# A minibinder against Gemella adenylate cyclase

An isoleucine on an exposed β-strand sits at the centre of this site on adenylate cyclase from Gemella. The starting minibinder pairs its first strand with that strand and lays its second helix alongside, reaching a target helix. Structures and binding outcomes here are all computed, never measured.

Target sequence: MREKEIEFKNLLTEDEYQRLFTAFNLGEVNTIINKNYYYDDNNKTLKKSGAALRLRFSERKNEITLKIRGLKGNIEINVPITSELYLNAPQVLSSLPEVIMAELEAMNVSIKTPLLFQQITTMRKELKLPQGLLVLDKTIFLDNVVDYELEFEVNDYNDGKSAFEKILREFDIVERLTKPKIARAEEYAKNKL

Starting binder: MSADPEIRITFEEDGSATVRLPDAGVVIKLTPDSDPDALLDPAFAQAGYTAEEVKAIIRRRLA

Each variant adds mutations to the incumbent, the best binder so far, and is compared with it. Mutated positions always belong to the binder.

## P to D at position 5, I to M at position 9

Loop residue P5 touches target K72 and G73 and hydrogen-bonds to the N74 backbone. In the first strand, I9 touches target I75 and pairs with the E76 and N78 backbone. The mutations are predicted to be very damaging. No reliable binding arrangement emerges, leaving the cause open.

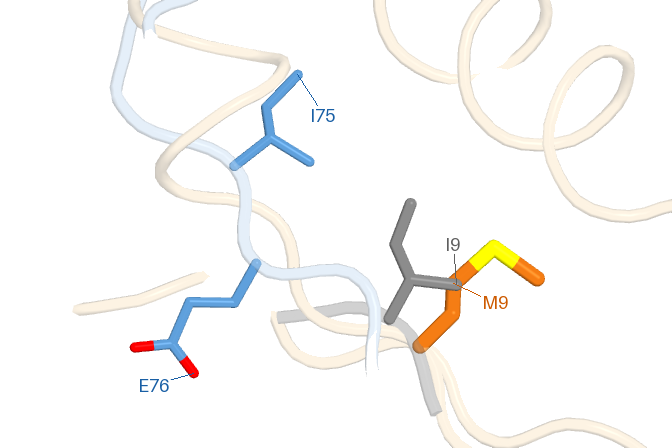
I to M at position 9, overlaid on the earlier pose near target I75 and E76, with the old side chain gray, the new orange and the target blue. Here and below, any dashes link polar atoms that lie close in one sampled model; a bond that most other predictions lack is treated as absent in the text.

## E to D at position 6, R to P at position 60

Loop residue E6 lies near the like-charged target E76, while helical R60 forms a salt bridge with target E103 and touches A106. The modelled interface deteriorates. The binder shifts, D6 takes over backbone bonding to target N74, and P60 makes no lasting contact. Proline removes the salt bridge and probably strains the helix.

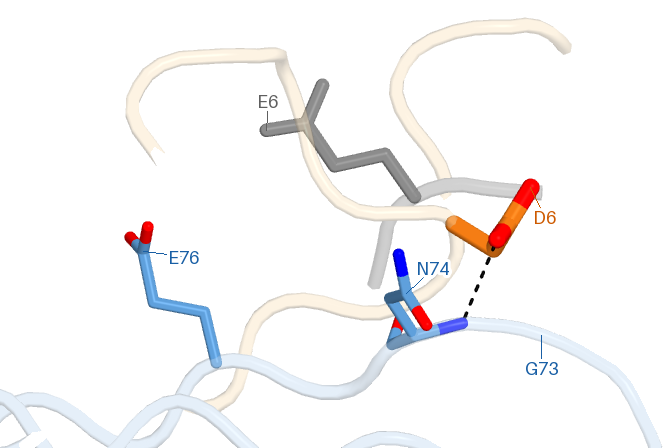
E to D at position 6, with target G73, N74 and E76.

## P to H at position 5, D to S at position 23

P5 rests against target K72 and G73, and loop residue D23 forms a salt bridge with target R2. This variant is expected to reduce affinity sharply. H5 and S23 only graze those partners, and binder E53 leaves target L71, suggesting a looser hold at the periphery.

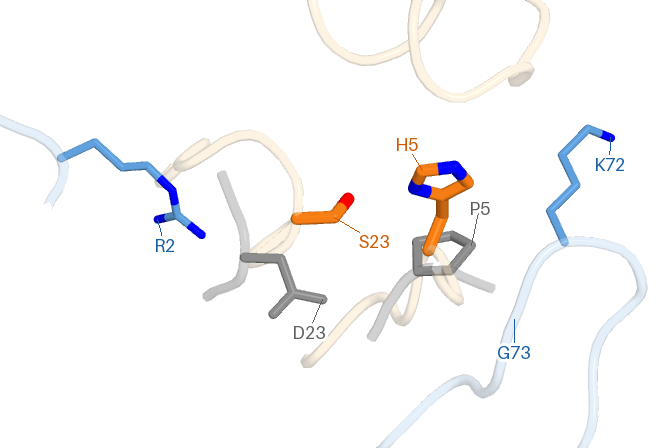
P to H at position 5 and D to S at position 23, with target R2, K72 and G73.

## A to L at position 3, I to L at position 7, I to P at position 9

Loop residue A3 has no steady partner. I7 and I9 flank target I75 and pair with the backbone from N74 to N78. The modelled interaction gets much weaker, with no dependable placement. Proline lacks a backbone NH, so P9 plausibly interrupts strand pairing.

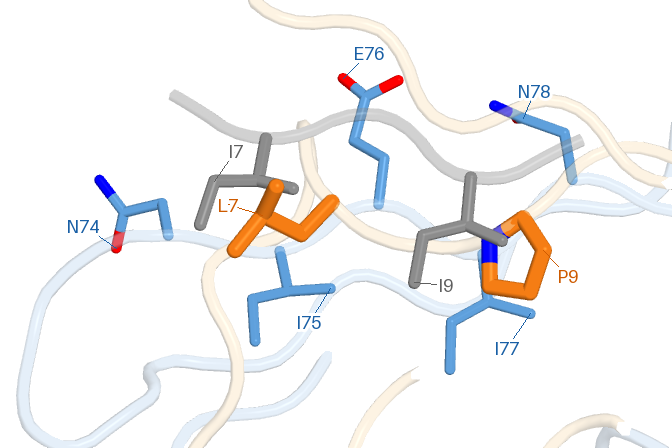
I to L at position 7 and I to P at position 9, overlaid on the earlier pose along target N74 to N78.

## I to N at position 9, T to Y at position 10, F to M at position 11

Along the strand, I9 touches target I75, T10 touches N78, and F11 meets I77 and V99 while bonding to the N78 backbone. The combination is predicted to be very harmful. Docking becomes uncertain, perhaps because a polar group and a flexible chain cover the hydrophobic patch poorly.

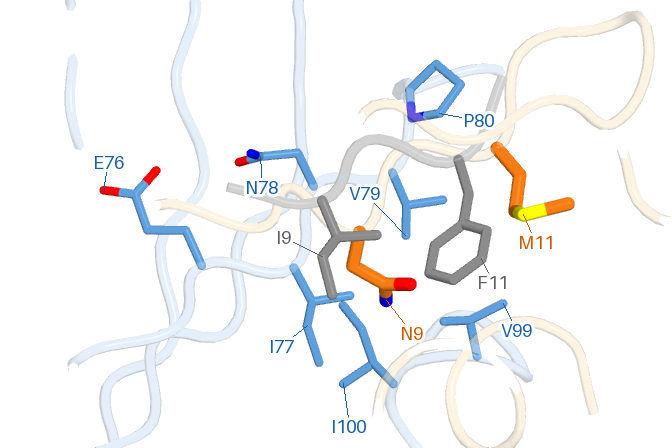
I to N at position 9 and F to M at position 11, overlaid on the earlier pose near target I77 and V99.

## T to K at position 10, I to H at position 57

T10 touches target N78, and helical I57 sits against target I75, I77 and E103. The modelled interface deteriorates badly, and no pose can be trusted. Histidine may be too polar for the two target isoleucines, though K10 could also contribute.

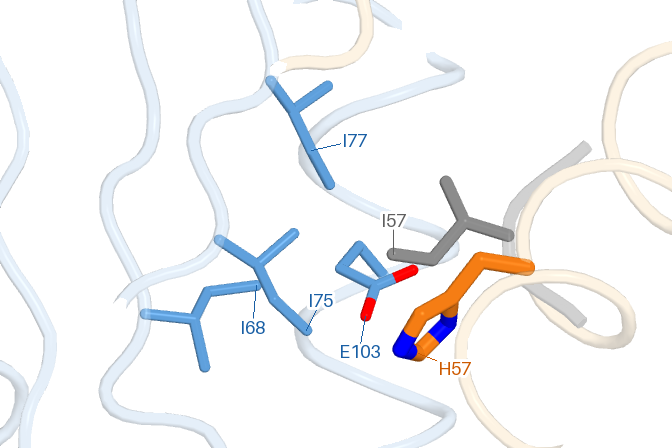
I to H at position 57, with target I75, I77 and E103.

## P to E at position 5, F to Y at position 11

P5 meets the target's K72 loop, while F11 covers target I77 and V99. A large loss of affinity is expected. The binder finds no convincing position, possibly reflecting a hydroxyl in nonpolar surroundings or the added charge.

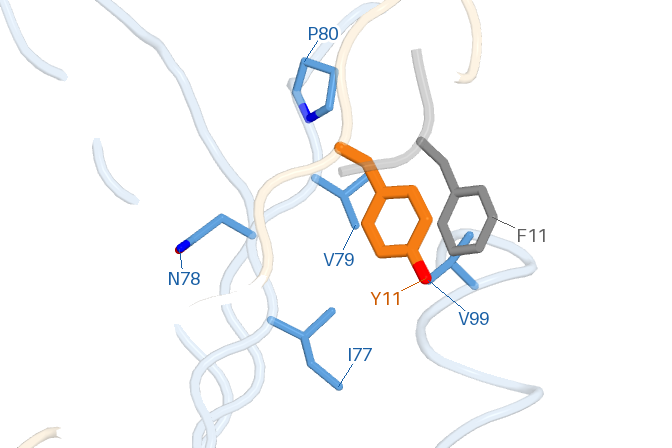
F to Y at position 11, with target I77 and V99.

## I to N at position 9, D to E at position 23

I9 contacts target I75, and D23 pairs with target R2. Together the mutations are predicted to be severely damaging, leaving the pose unresolved. Since E23 keeps its charge, polar N9 is the likelier cause.

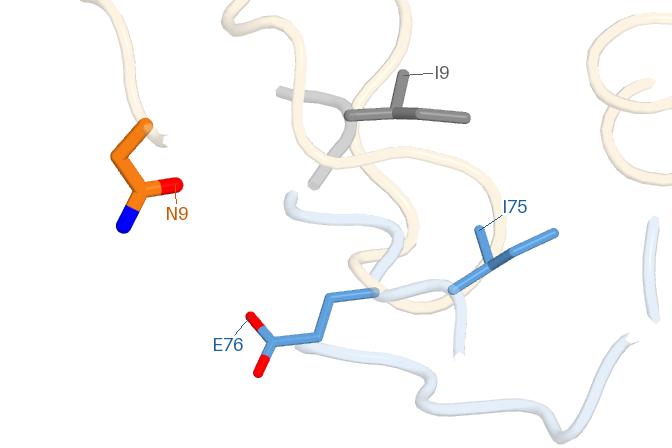
I to N at position 9, overlaid on the earlier pose near target I75 and E76.

## M to Q at position 1, I to R at position 9, D to Y at position 23

Terminal M1 has no regular contact, I9 meets target I75, and D23 meets target R2. The modelled interaction weakens greatly. No credible complex forms, perhaps because R9 puts charge beside a hydrophobic patch while Y23 cannot make a salt bridge.

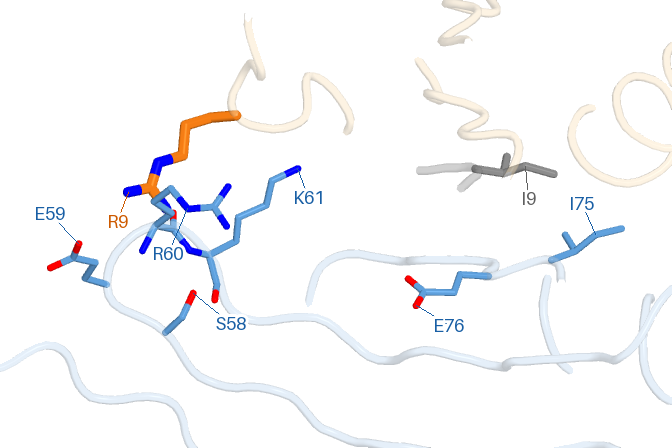
I to R at position 9, overlaid on the earlier pose near target I75 and E76.

## I to Y at position 9, T to S at position 10, E to Y at position 53

I9 and T10 touch target I75 and N78 respectively. Helical E53 contacts target G70, L71 and I75 and hydrogen-bonds to the L71 backbone. These mutations are expected to reduce affinity greatly. Y9 keeps the strand pairing and reaches target I77, but S10 hardly meets N78, and Y53 trades L71 for a hydrogen bond to E103. The pose shifts and binder I57 leaves both target isoleucines, suggesting that the rings crowd out the helix.

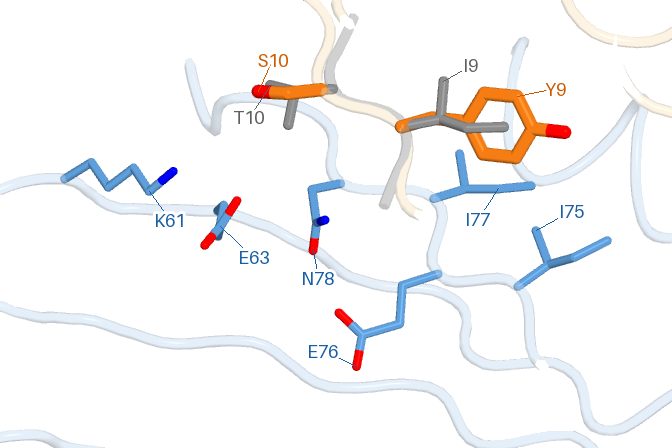
I to Y at position 9 and T to S at position 10, with target I75, I77 and N78.

## I to L at position 7, F to Y at position 11, D to V at position 23

I7 touches target I75 and pairs with N74 and E76. F11 covers target I77 and V99, and D23 engages R2. The modelled interface deteriorates markedly. Y11 keeps the old contacts, but the binder shifts, L7 loses its bond to target N74, and V23 loses the salt bridge. Either loss may matter.

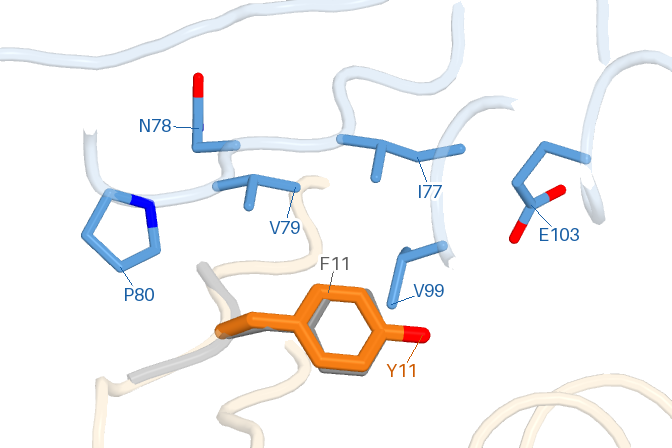
F to Y at position 11, with target I77, N78 and V99.

## P to F at position 5, E to Y at position 12

P5 contacts target K72, G73 and N74, while E12, at the strand's end, only brushes target P80. The pair is predicted to be advantageous and becomes the incumbent. F5 retains just the K72 contact, Y12 rests on P80, and binder I9 gains a hydrogen bond to target N78. Aromatic rings stack well on proline, so Y12 may secure the strand's end, though its effect is not isolated.

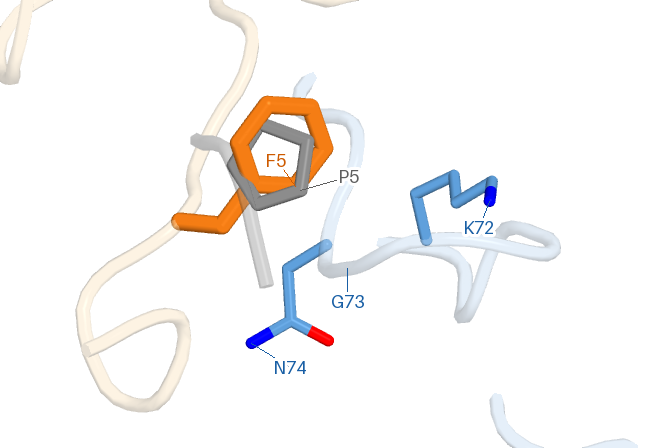
P to F at position 5, with target K72, G73 and N74.

## I to R at position 7, I to W at position 9, L to Y at position 21

I7 touches target I75 and, with I9, pairs along the target strand. L21, in the second strand, has no steady target contact. The variant is predicted to be highly harmful and cannot be placed reliably. Charge at 7 and bulk at 9 may both disturb packing.

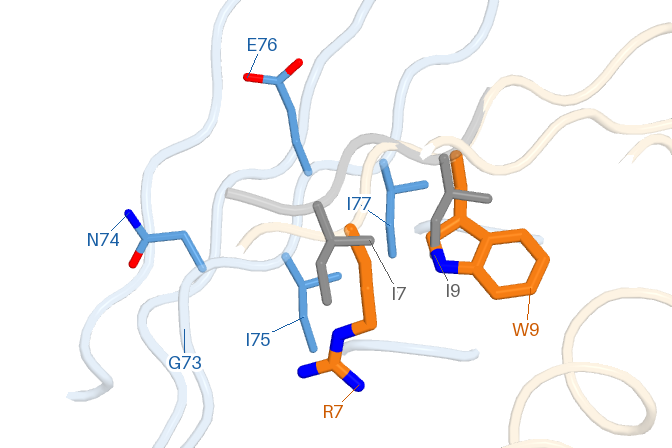
I to R at position 7 and I to W at position 9, along target G73 to I77.

## E to S at position 13, I to Y at position 57, R to Y at position 60

Loop residue E13 grazes target T82, I57 contacts I75, I77 and E103, and R60 engages E103 and A106. The modelled interaction gets far weaker. S13 and Y60 make no lasting contacts. Y57 hydrogen-bonds to target E103 but leaves I77, and binder I7 leaves target I75. Binder R61 picks up the E103 salt bridge, apparently without making up for the lost packing.

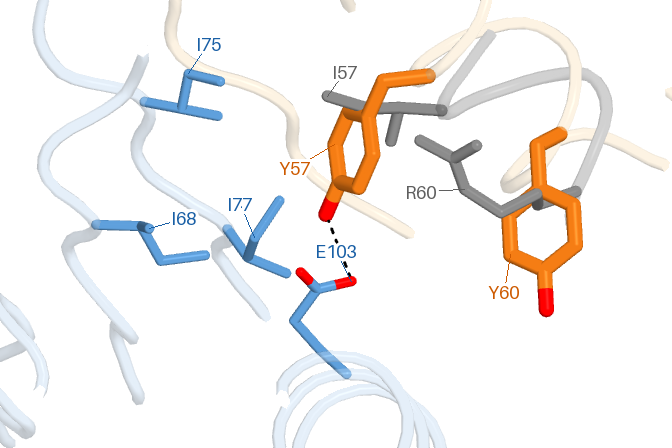
I to Y at position 57 and R to Y at position 60, with the old binder overlaid on the new pose near target I75, I77 and E103.

## I to T at position 9, R to L at position 60

I9 pairs with target E76 and N78, and R60 bridges to target E103. Affinity is expected to fall steeply, and the pose becomes uncertain. Threonine offers less nonpolar surface and leucine has no charge, so both strand and helix may suffer.

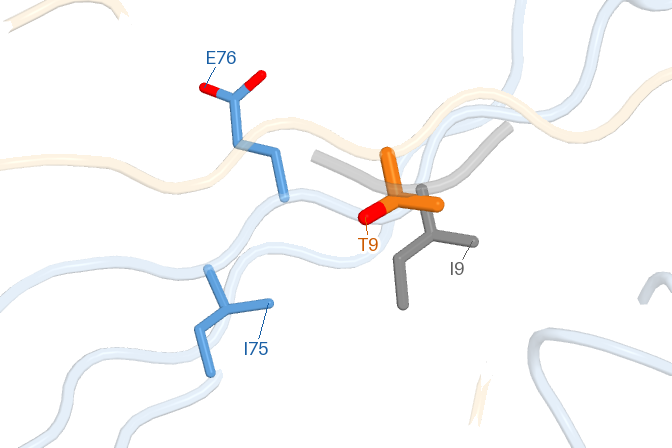
I to T at position 9, with target I75 and E76.

## F to A at position 5, I to L at position 9, R to H at position 61

F5 touches target K72, I9 bonds to E76 and N78, and helical R61 touches V99. The modelled interface improves, making this the incumbent. A5 merely skims target N74. L9 keeps the strand bonds and contacts both I75 and I77, while H61 keeps V99 and hydrogen-bonds to E103. Better hydrophobic fit and the added polar contact are both plausible contributors.

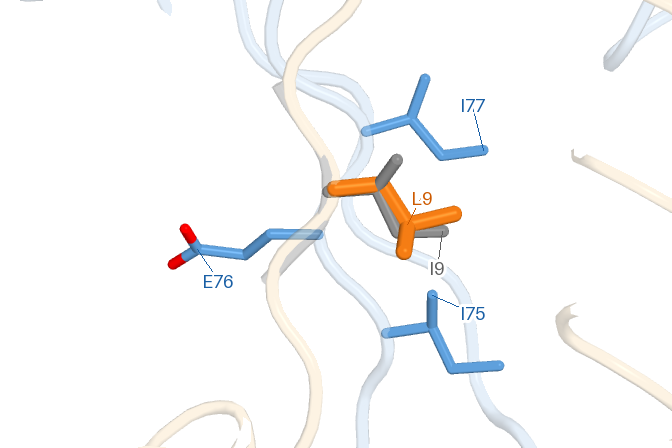
I to L at position 9, with target I75, E76 and I77.

## L to R at position 9, T to K at position 10, E to S at position 13

L9 covers target I75 and I77, T10 touches N78 and P80, and E13 now hydrogen-bonds to T82. The mutations are predicted to be very damaging. No trustworthy pose remains, plausibly because arginine suits the isoleucine patch poorly.

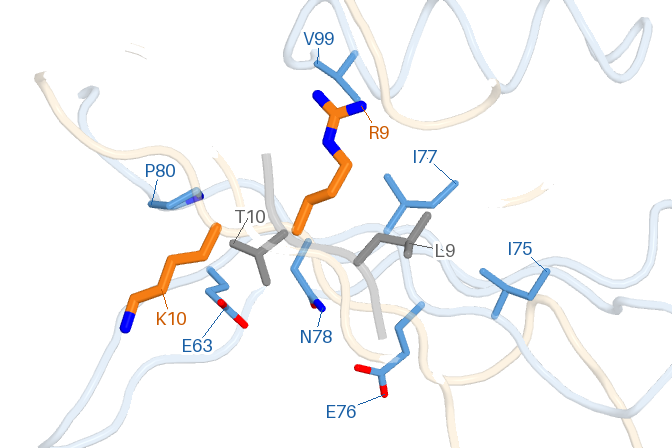
L to R at position 9 and T to K at position 10, overlaid on the earlier pose near target I75, I77 and N78.

## R to E at position 8, E to D at position 13, R to E at position 60

Strand residue R8 touches target E76, E13 bonds to T82, and R60 bridges to E103. The modelled interaction becomes much weaker. E8 and E60 now face target glutamates, the shorter D13 scarcely reaches T82, and binder H61 loses E103. Charge repulsion is the likely explanation.

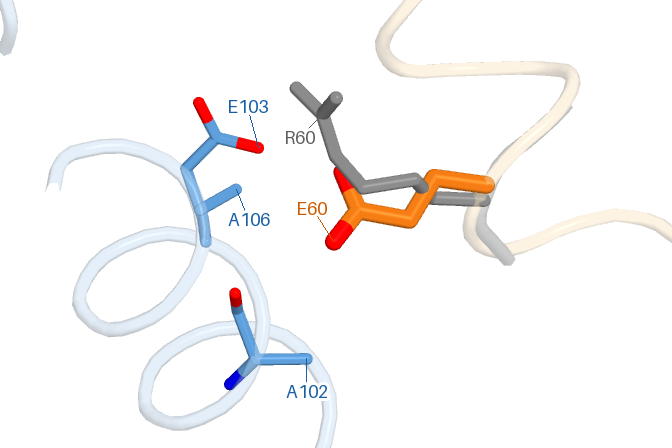
R to E at position 60, with target A102, E103 and A106.

## The final design

The best design carries P to A at position 5, I to L at position 9, E to Y at position 12 and R to H at position 61. Its interface is confidently modelled and predicted to be far better than the starting one.

Final binder: MSADAEIRLTFYEDGSATVRLPDAGVVIKLTPDSDPDALLDPAFAQAGYTAEEVKAIIRRHLA

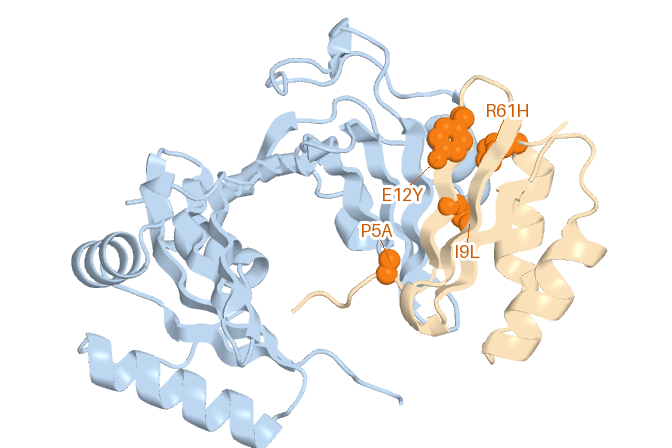
The final complex, with the target pale blue, the binder pale orange and mutated side chains as orange spheres.

## What the target wants

The predictions favor a binder strand paired with target N74, E76 and N78, with hydrophobic side chains covering target I75, I77 and V99. Binder I7, L9, F11 and I57 supply that cover. Around it, they favor an aromatic at 12 against target P80, glutamates at 13 and 53 reaching T82 and the L71 backbone, and R60 and H61 facing E103. Position 5 accepts residues as different as phenylalanine and alanine.

They disfavor proline in the paired strand or contacting helix, polar, charged or bulky replacements at 9 and 57, and acidic residues opposite target E76 and E103. Every variant that replaces binder D23, the starting partner of target R2, also fares worse. Because mutations always come in groups, these preferences remain inferences.